Biochemist: The target is a DUF3887 domain-containing protein from Cyanophyceae, possibly just one domain of it: MGLASVGLFNLMPLAPAYAQTETQTNLRPAVQTEGDRLLLLSLLESTLIAVNNANLTGNYSVLKELASPTFQARFSLTNLADVFAPMRRRDSNIAVITQLEPVFSEQPTLDEQGILRMRGAFPTNPNTVFNLAYEQINGRYRLIALYVDVSPEEQ

The starting minibinder is: QKYGFFIKPAGDLVDVDDFLKDAVKSAKKELGKDGKVSDKVYDAAFKEAKKMLKNGKPSLSSDEFIDIIEKAKN

The predicted pose of the binder on its target:
């Protein structure tokens, strides 16, 4: 299955649904001020560096503690280490992202539930692709979903 | 070589489709040059992985997704 963005795409004309998308989804830009931008970039980088440091040390406790209580309840430290074993086997060190700007595939957004979504890549070699989601708990963003891909490009 | 992981979301926080689209793109980079894995197989793997994540699986690694793809080739 390819990308299916509106359920069964061929069931209805896109124009009416498209005209209502901004209102119905209530997605809004998460970055409206320079302070927002700095906060979100800091959050993005701290999350990925926590992954990188965990991979370098074998210690996933910091990554786990950055996450929401629901995320923490679902994973032991052993489970986290197992999930990232393929990335460790590649010996991928992504610390260089601290010196780079990400390229977002879509602007960071907040939805009606306050879920922050950040998706894009850092131009590392190979690219560090990220897709992250956070919920807000007591005024802080806490990780609820994490996707990281450091696979090389095919020739 | 890598994949993120999902936690089972509380309520309606699931953004499974976007994560799985990224996983399929990554798998195509690893597997698709030979042309032996059709879009139908990737679609079946997407659906199966989505079912597993909705049914309580907390994460999806690269090894697990490759296994799903290989099973879907049958």
């Amino acid at each position: 299955m390819g990308l299916a963005s509106v359920g069964l795409f061929n069931l209805m004309p896109l124009a009416p649904a498209y005209a209502q998308t901004e209102t119905q989804t209530n997605l809004r830009p998460a970055v409206q001020t320079e302070g927002d931008r700095l906060l979100l970039l800091s959050l993005l980088e701290s999350t990925l560096i926590a992954v990188n440091n965990a991979n370098l040390t074998g210690n996933y406790s910091v990554l786990k503690e950055l996450a929401s209580p629901t995320f923490q309840a679902r994973f032991s430290l052993t489970n986290l280490a197992d999930v990232f074993a393929p990335m460790r086997r590649r010996d991928s060190n992504i610390a260089v992202i601290t010196q780079l700007e990400p390229v977002f595939s879509e602007q960071p957004t907040l939805d009606e539930q306050g879920i922050l979504r950040m998706r894009g890549a850092f131009p590392t070699n190979p690219n560090t692709v990220f897709n992250l989601a956070y919920e807000q708990i007591n005024g802080r963003y806490r990780l609820i979903a994490l996707y990281v891909d450091v696979s090389p490009e095919e020739q | 070589q890598k994949y993120g992981f999902f936690i089972k979301p509380a309520g309606d926080l699931v953004d499974v489709d976007d994560f799985l689209k990224d996983a399929v793109k990554s798998a195509k980079k690893e597997l698709g040059k030979d042309g032996k894995v059709s879009d139908k197989v990737y679609d079946a793997a997407f659906k199966e992985a989505k079912k597993m994540l909705k049914n309580g699986k907390p994460s999806l690694s690269s090894d697990e997704f490759i296994d799903i793809i290989e099973k879907a080739k049958n």

Structural biologist: Every structure and every effect on binding here is computed, not measured.

Biochemist: The first trial pairs L13I, in a binder loop, with A23L, in its first helix. What happens?

Structural biologist: The score is essentially unchanged, so neither is kept. I13 retains the target's I115 but loses I144, while the longer L23 rests against target Y147, which alanine only grazed. Gains and losses may cancel.

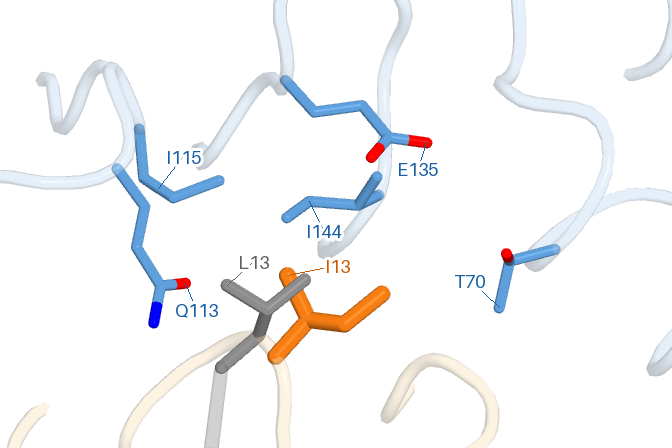
L13I near target I115 and I144, with the old side chain gray, the new one orange and target residues blue. Only one of the repeated predictions is pictured each time, with dashes for its possible hydrogen bonds; the text counts only contacts that most of the models share.

Biochemist: What about F19L, in the first helix?

Structural biologist: It is inferior by the score. F19 lies against the target's N131, A145 and Y147, and with leucine the model finds no reliable placement. A broad aromatic ring probably covers this strand surface better.

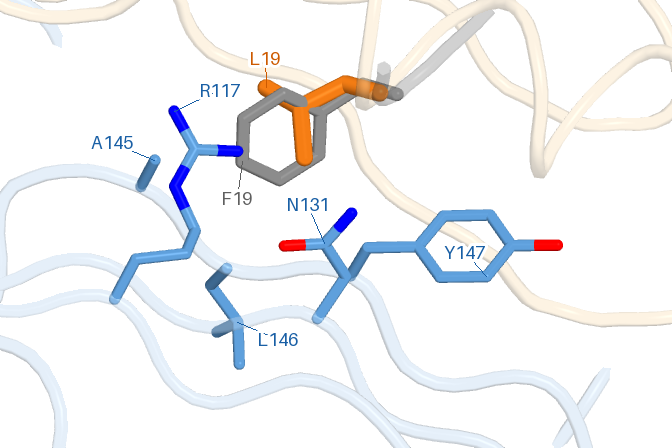
F19L with target N131, A145 and Y147.

Biochemist: And G4E, in the loop before the binder's first strand?

Structural biologist: It ties with the incumbent and is dropped. Glycine brushes the target's Y147 and V148; glutamate brushes V148 and D149, finding no partner for its charge.

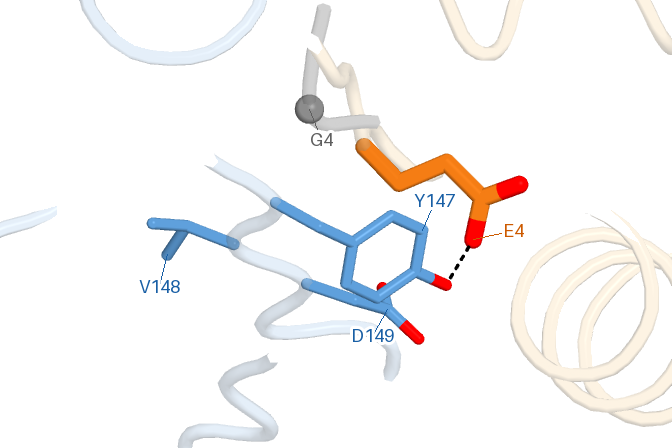
G4E with target Y147, V148 and D149, the old binder laid onto the new pose.

Biochemist: How does Q1D, at the binder's N-terminus, fare?

Structural biologist: About level, and it isn't adopted. Glutamine lies against target R90 and hydrogen-bonds to it, whereas aspartate hardly reaches it. Either that bond matters little, or a new contact between binder S61 and target V83 helps compensate.

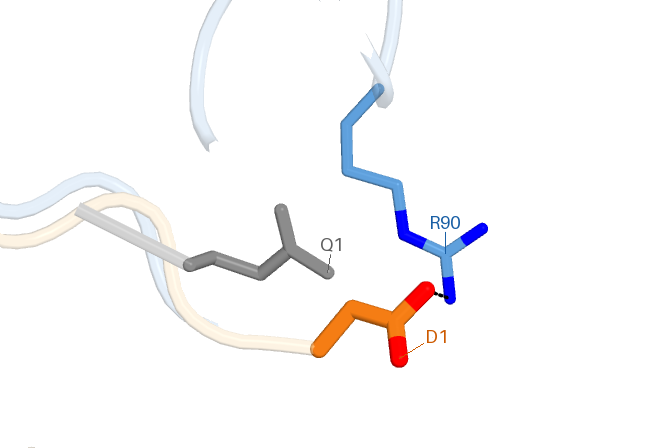
Q1D with target R90, the old binder laid onto the new pose.

Biochemist: What does the loop mutation P58M do?

Structural biologist: It is superior by the score and becomes the incumbent. Proline touches the target's F75; methionine reaches both F75 and R74. Its long, flexible side chain plausibly covers more of that surface, although binder L13 loses target I115.

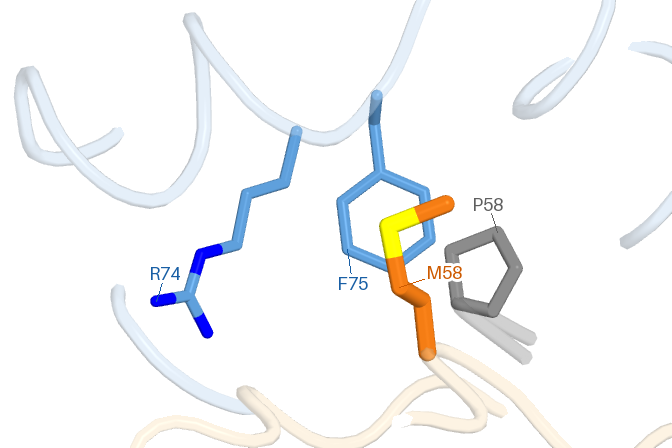
P58M with target R74 and F75.

Biochemist: Next come Y3W and D15W, in loops, with V41Q in the second helix.

Structural biologist: The trio scores as inferior and is discarded. In the incumbent, Y3 leans on target D149, D15 has a hydrogen bond involving backbone with target R117, and V41 has no consistent partner. The variant's pose is uncertain. Tryptophan may be too bulky, but no single mutation can be blamed.

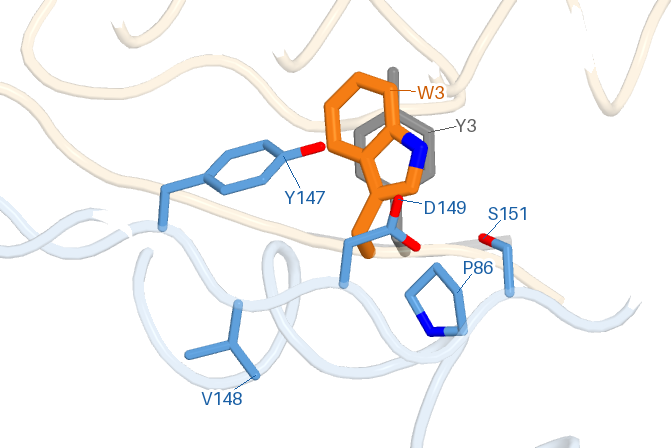
Y3W with target Y147, D149 and S151.

Biochemist: And F5L, in the first strand, together with F19L?

Structural biologist: Far inferior by the score, with no dependable pose. Both binder rings lie against target Y147 in the incumbent, and F19 also meets R117, N131 and A145. F19L already hurt alone, and removing a second ring may compound the loss.

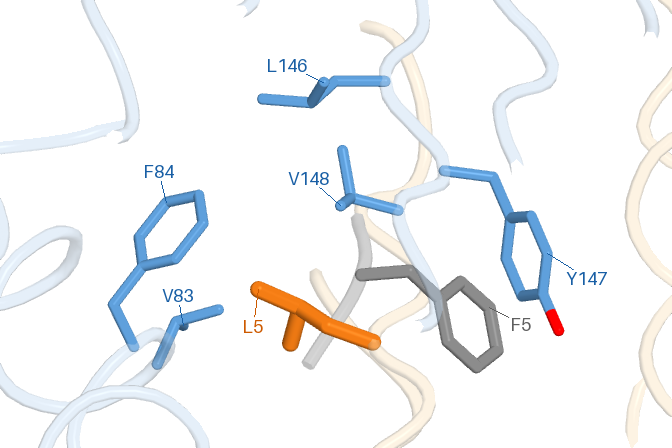
F5L with target L146, Y147 and V148.

Biochemist: What about A23R, in the first helix?

Structural biologist: The score marks it far inferior. Alanine just skims the target's Y147, and the arginine variant cannot be placed with confidence. Leucine was tolerated here alongside L13I, so I suspect charge or extra length rather than any increase in size.

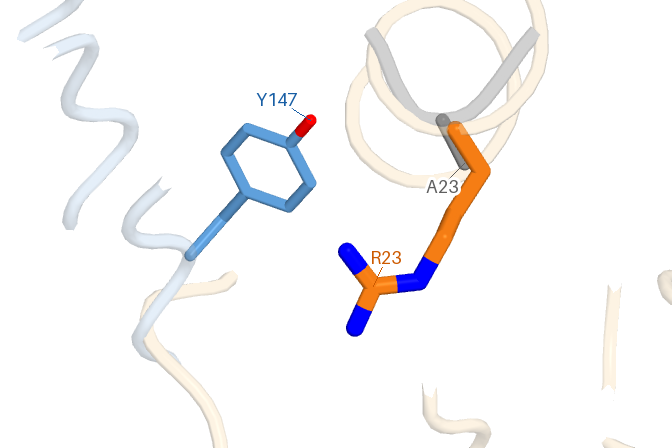
A23R with target Y147, the variant laid onto the earlier design's pose.

Biochemist: Does D43N, in the second helix, change anything?

Structural biologist: The score hardly moves, and the incumbent stays. Aspartate has no regular partner. Asparagine meets the target's P16, A17 and Y18 and hydrogen-bonds to the A17 backbone, but these contacts outside the main site bring no predicted benefit.

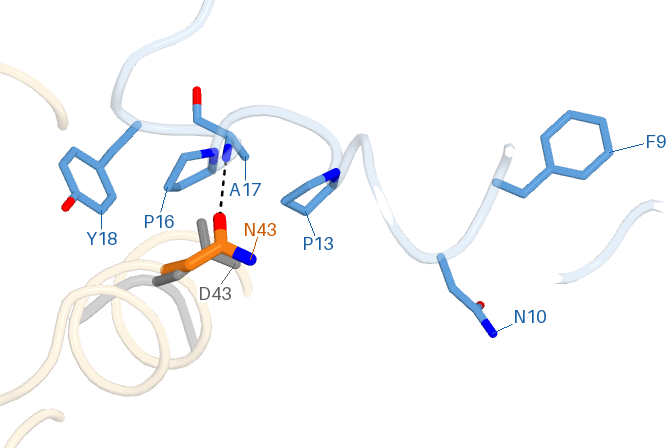
D43N with target P16, A17 and Y18.

Biochemist: How about F5M and A10S, both in the first strand?

Structural biologist: Together they are inferior by the score. F5 rests on target Y147 and A10 lightly touches target R74; the variant has no trustworthy pose. Losing the ring or adding a polar hydroxyl could each be responsible.

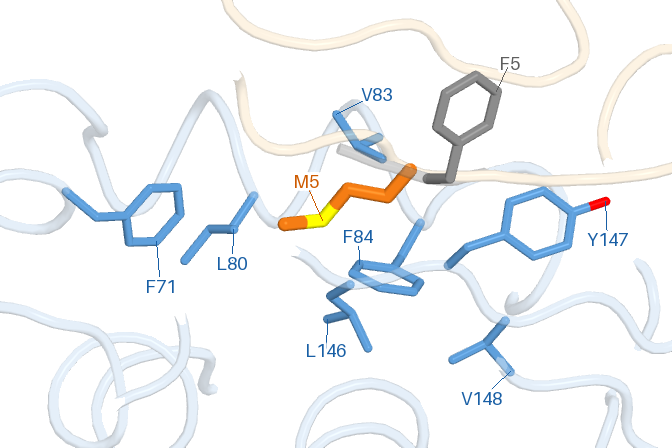
F5M with target L146, Y147 and V148.

Biochemist: What happens with G4E plus F6Y, in the first strand?

Structural biologist: That pair is far inferior by the score and cannot be positioned reliably. G4 makes only glancing contact, but F6 nestles among the target's F71, F75, L80, V83, F84 and L146, pairing its backbone with L146. G4E was neutral earlier, so I suspect the tyrosine hydroxyl, which would be costly to bury in such a greasy pocket.

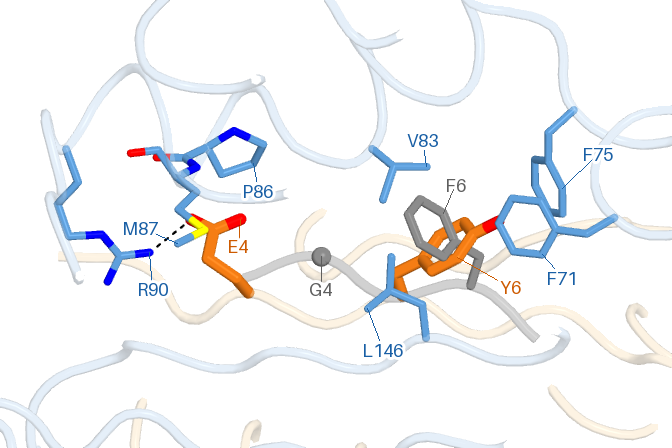
F6Y and G4E with target F71, F75, V83, R90 and L146.

Biochemist: And K8L, in the first strand, with K40E in the second helix?

Structural biologist: By the score this is superior, and both are carried forward. K8 lies against target T70, whereas L8 sits loosely by F75, I144, A145 and L146. Position 40 has no steady contact either way. Leucine suits those nonpolar neighbours, but such light contacts explain little, and the mutations aren't tested separately.

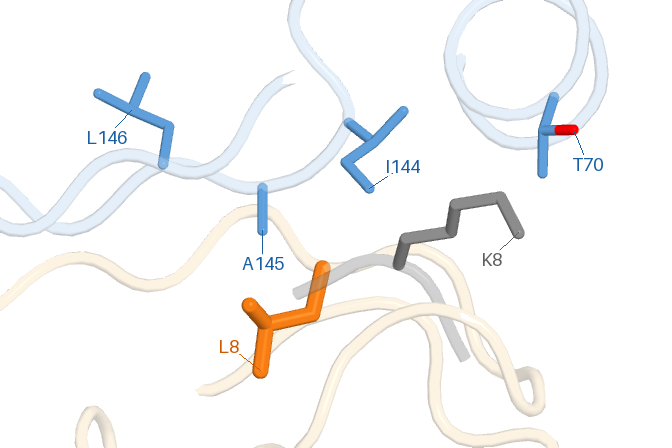
K8L with target T70, I144, A145 and L146.

Biochemist: What does F5V do on its own?

Structural biologist: It comes out inferior by the score. Both side chains only graze the target's Y147 and V148, so the contacts don't explain it. Still, every variant replacing F5 has fared worse, which suggests the ring matters.

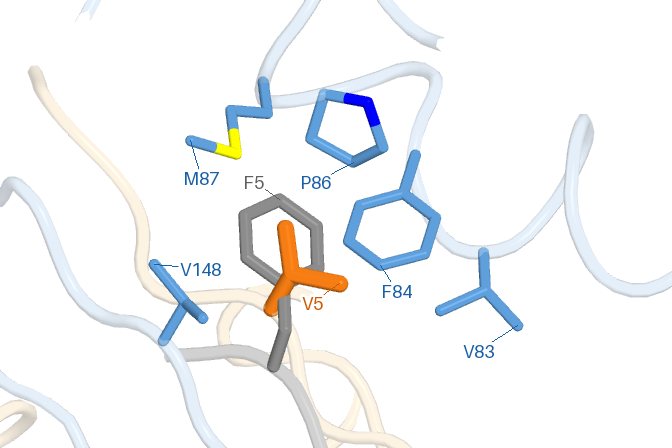
F5V with target V83, F84 and V148.

Biochemist: Now G4E and F6Y are combined with the loop mutation V14I. How does that go?

Structural biologist: It is superior by the score, and all three enter the incumbent. G4 and F6 had only faint contacts in the preceding design. E4 forms a salt bridge with target R90, hydrogen-bonds to S92 and S151, and pairs its backbone with V150. Y6 lies against the target's V83, F84, P86, M87 and V148, pairs its backbone with V148, and hydrogen-bonds to R90 and the M87 backbone. I14 keeps valine's contacts with target I144 and A145.

Biochemist: Why would the same pair behave so differently?

Structural biologist: Position 6 now pairs with target V148 instead of L146, so the strand has slid by two residues, bringing the hydroxyl to polar partners. K8L may have enabled that, but K40E and V14I also differ from the earlier trial.

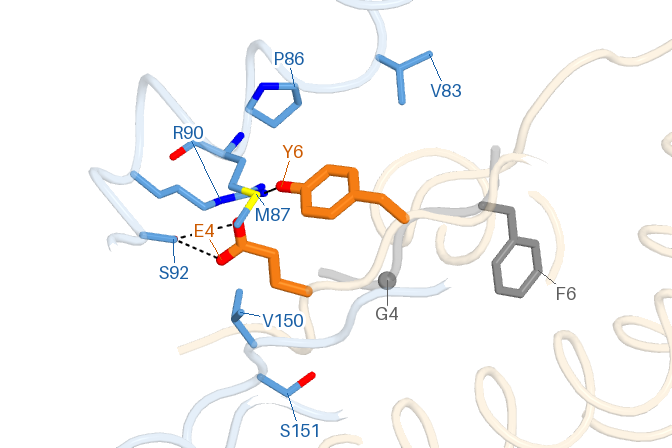
F6Y and G4E with target M87, R90, S92, V150 and S151.

Biochemist: What about Y3F, in the N-terminal loop?

Structural biologist: The score rates it superior, and it is kept. Either ring merely brushes target S151, so the contacts offer no reason why removing the hydroxyl helps.

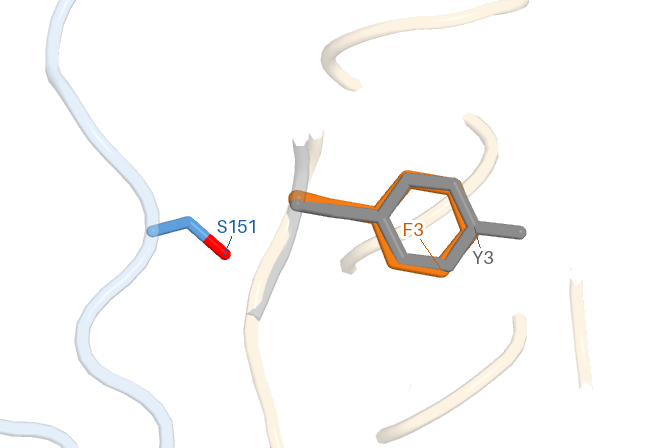
Y3F with target S151.

Biochemist: And Q1S at the terminus, P9Y in the first strand and S26V in the first helix?

Structural biologist: They draw level with the incumbent and aren't kept. S1 skims target R90 and P152, where Q1 now has no stable contact. Y9 loses proline's backbone hydrogen bond to target R74, and V26 cannot make serine's bonds to target D149 and S151. New contacts from binder I14 to target I115 and A133 may help offset those losses.

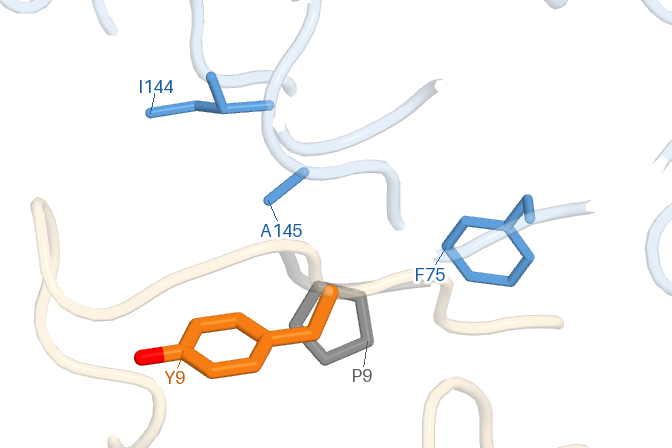
P9Y with target F75, I144 and A145.

Biochemist: Which design is best overall?

Structural biologist: The one carrying Y3F, G4E, F6Y, K8L, V14I, K40E and P58M. It is far superior to the start by the score, with a confidently predicted interface: QKFEFYILPAGDLIDVDDFLKDAVKSAKKELGKDGKVSDEVYDAAFKEAKKMLKNGKMSLSSDEFIDIIEKAKN

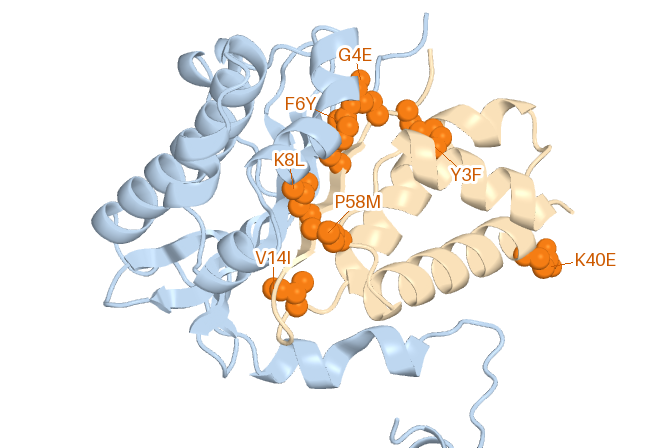
The final complex, with the target pale blue, the binder pale orange and side chains that differ from the start as orange spheres.

Biochemist: So what does this target want from a binder?

Structural biologist: The predictions favor an extended segment whose backbone pairs with the target's I144, L146, V148 and V150, here through binder A10, L8, Y6 and E4. Position 8 should be hydrophobic, since in the final model it occupies the pocket of target F71, F75, V83 and F84. Tyrosine suits position 6 when its hydroxyl can reach target M87 and R90, and glutamate at 4 finds polar partners around target S92.

They also favor phenylalanine at binder positions 5 and 19, against target Y147, and at 3, for unclear reasons. Methionine at 58 covers target R74 and F75, while binder L13 and I14 meet nonpolar I115 and I144. Around the rim, binder D22, K33 and D63 form salt bridges with target R119, E154 and R90, though none is tested by mutation.

The predictions argue against smaller, nonaromatic residues at binder positions 5 and 19, arginine at 23, and probably any hydroxyl in the hydrophobic pocket. Check how the strand lines up before choosing a side chain, because the same position can face very different chemistry.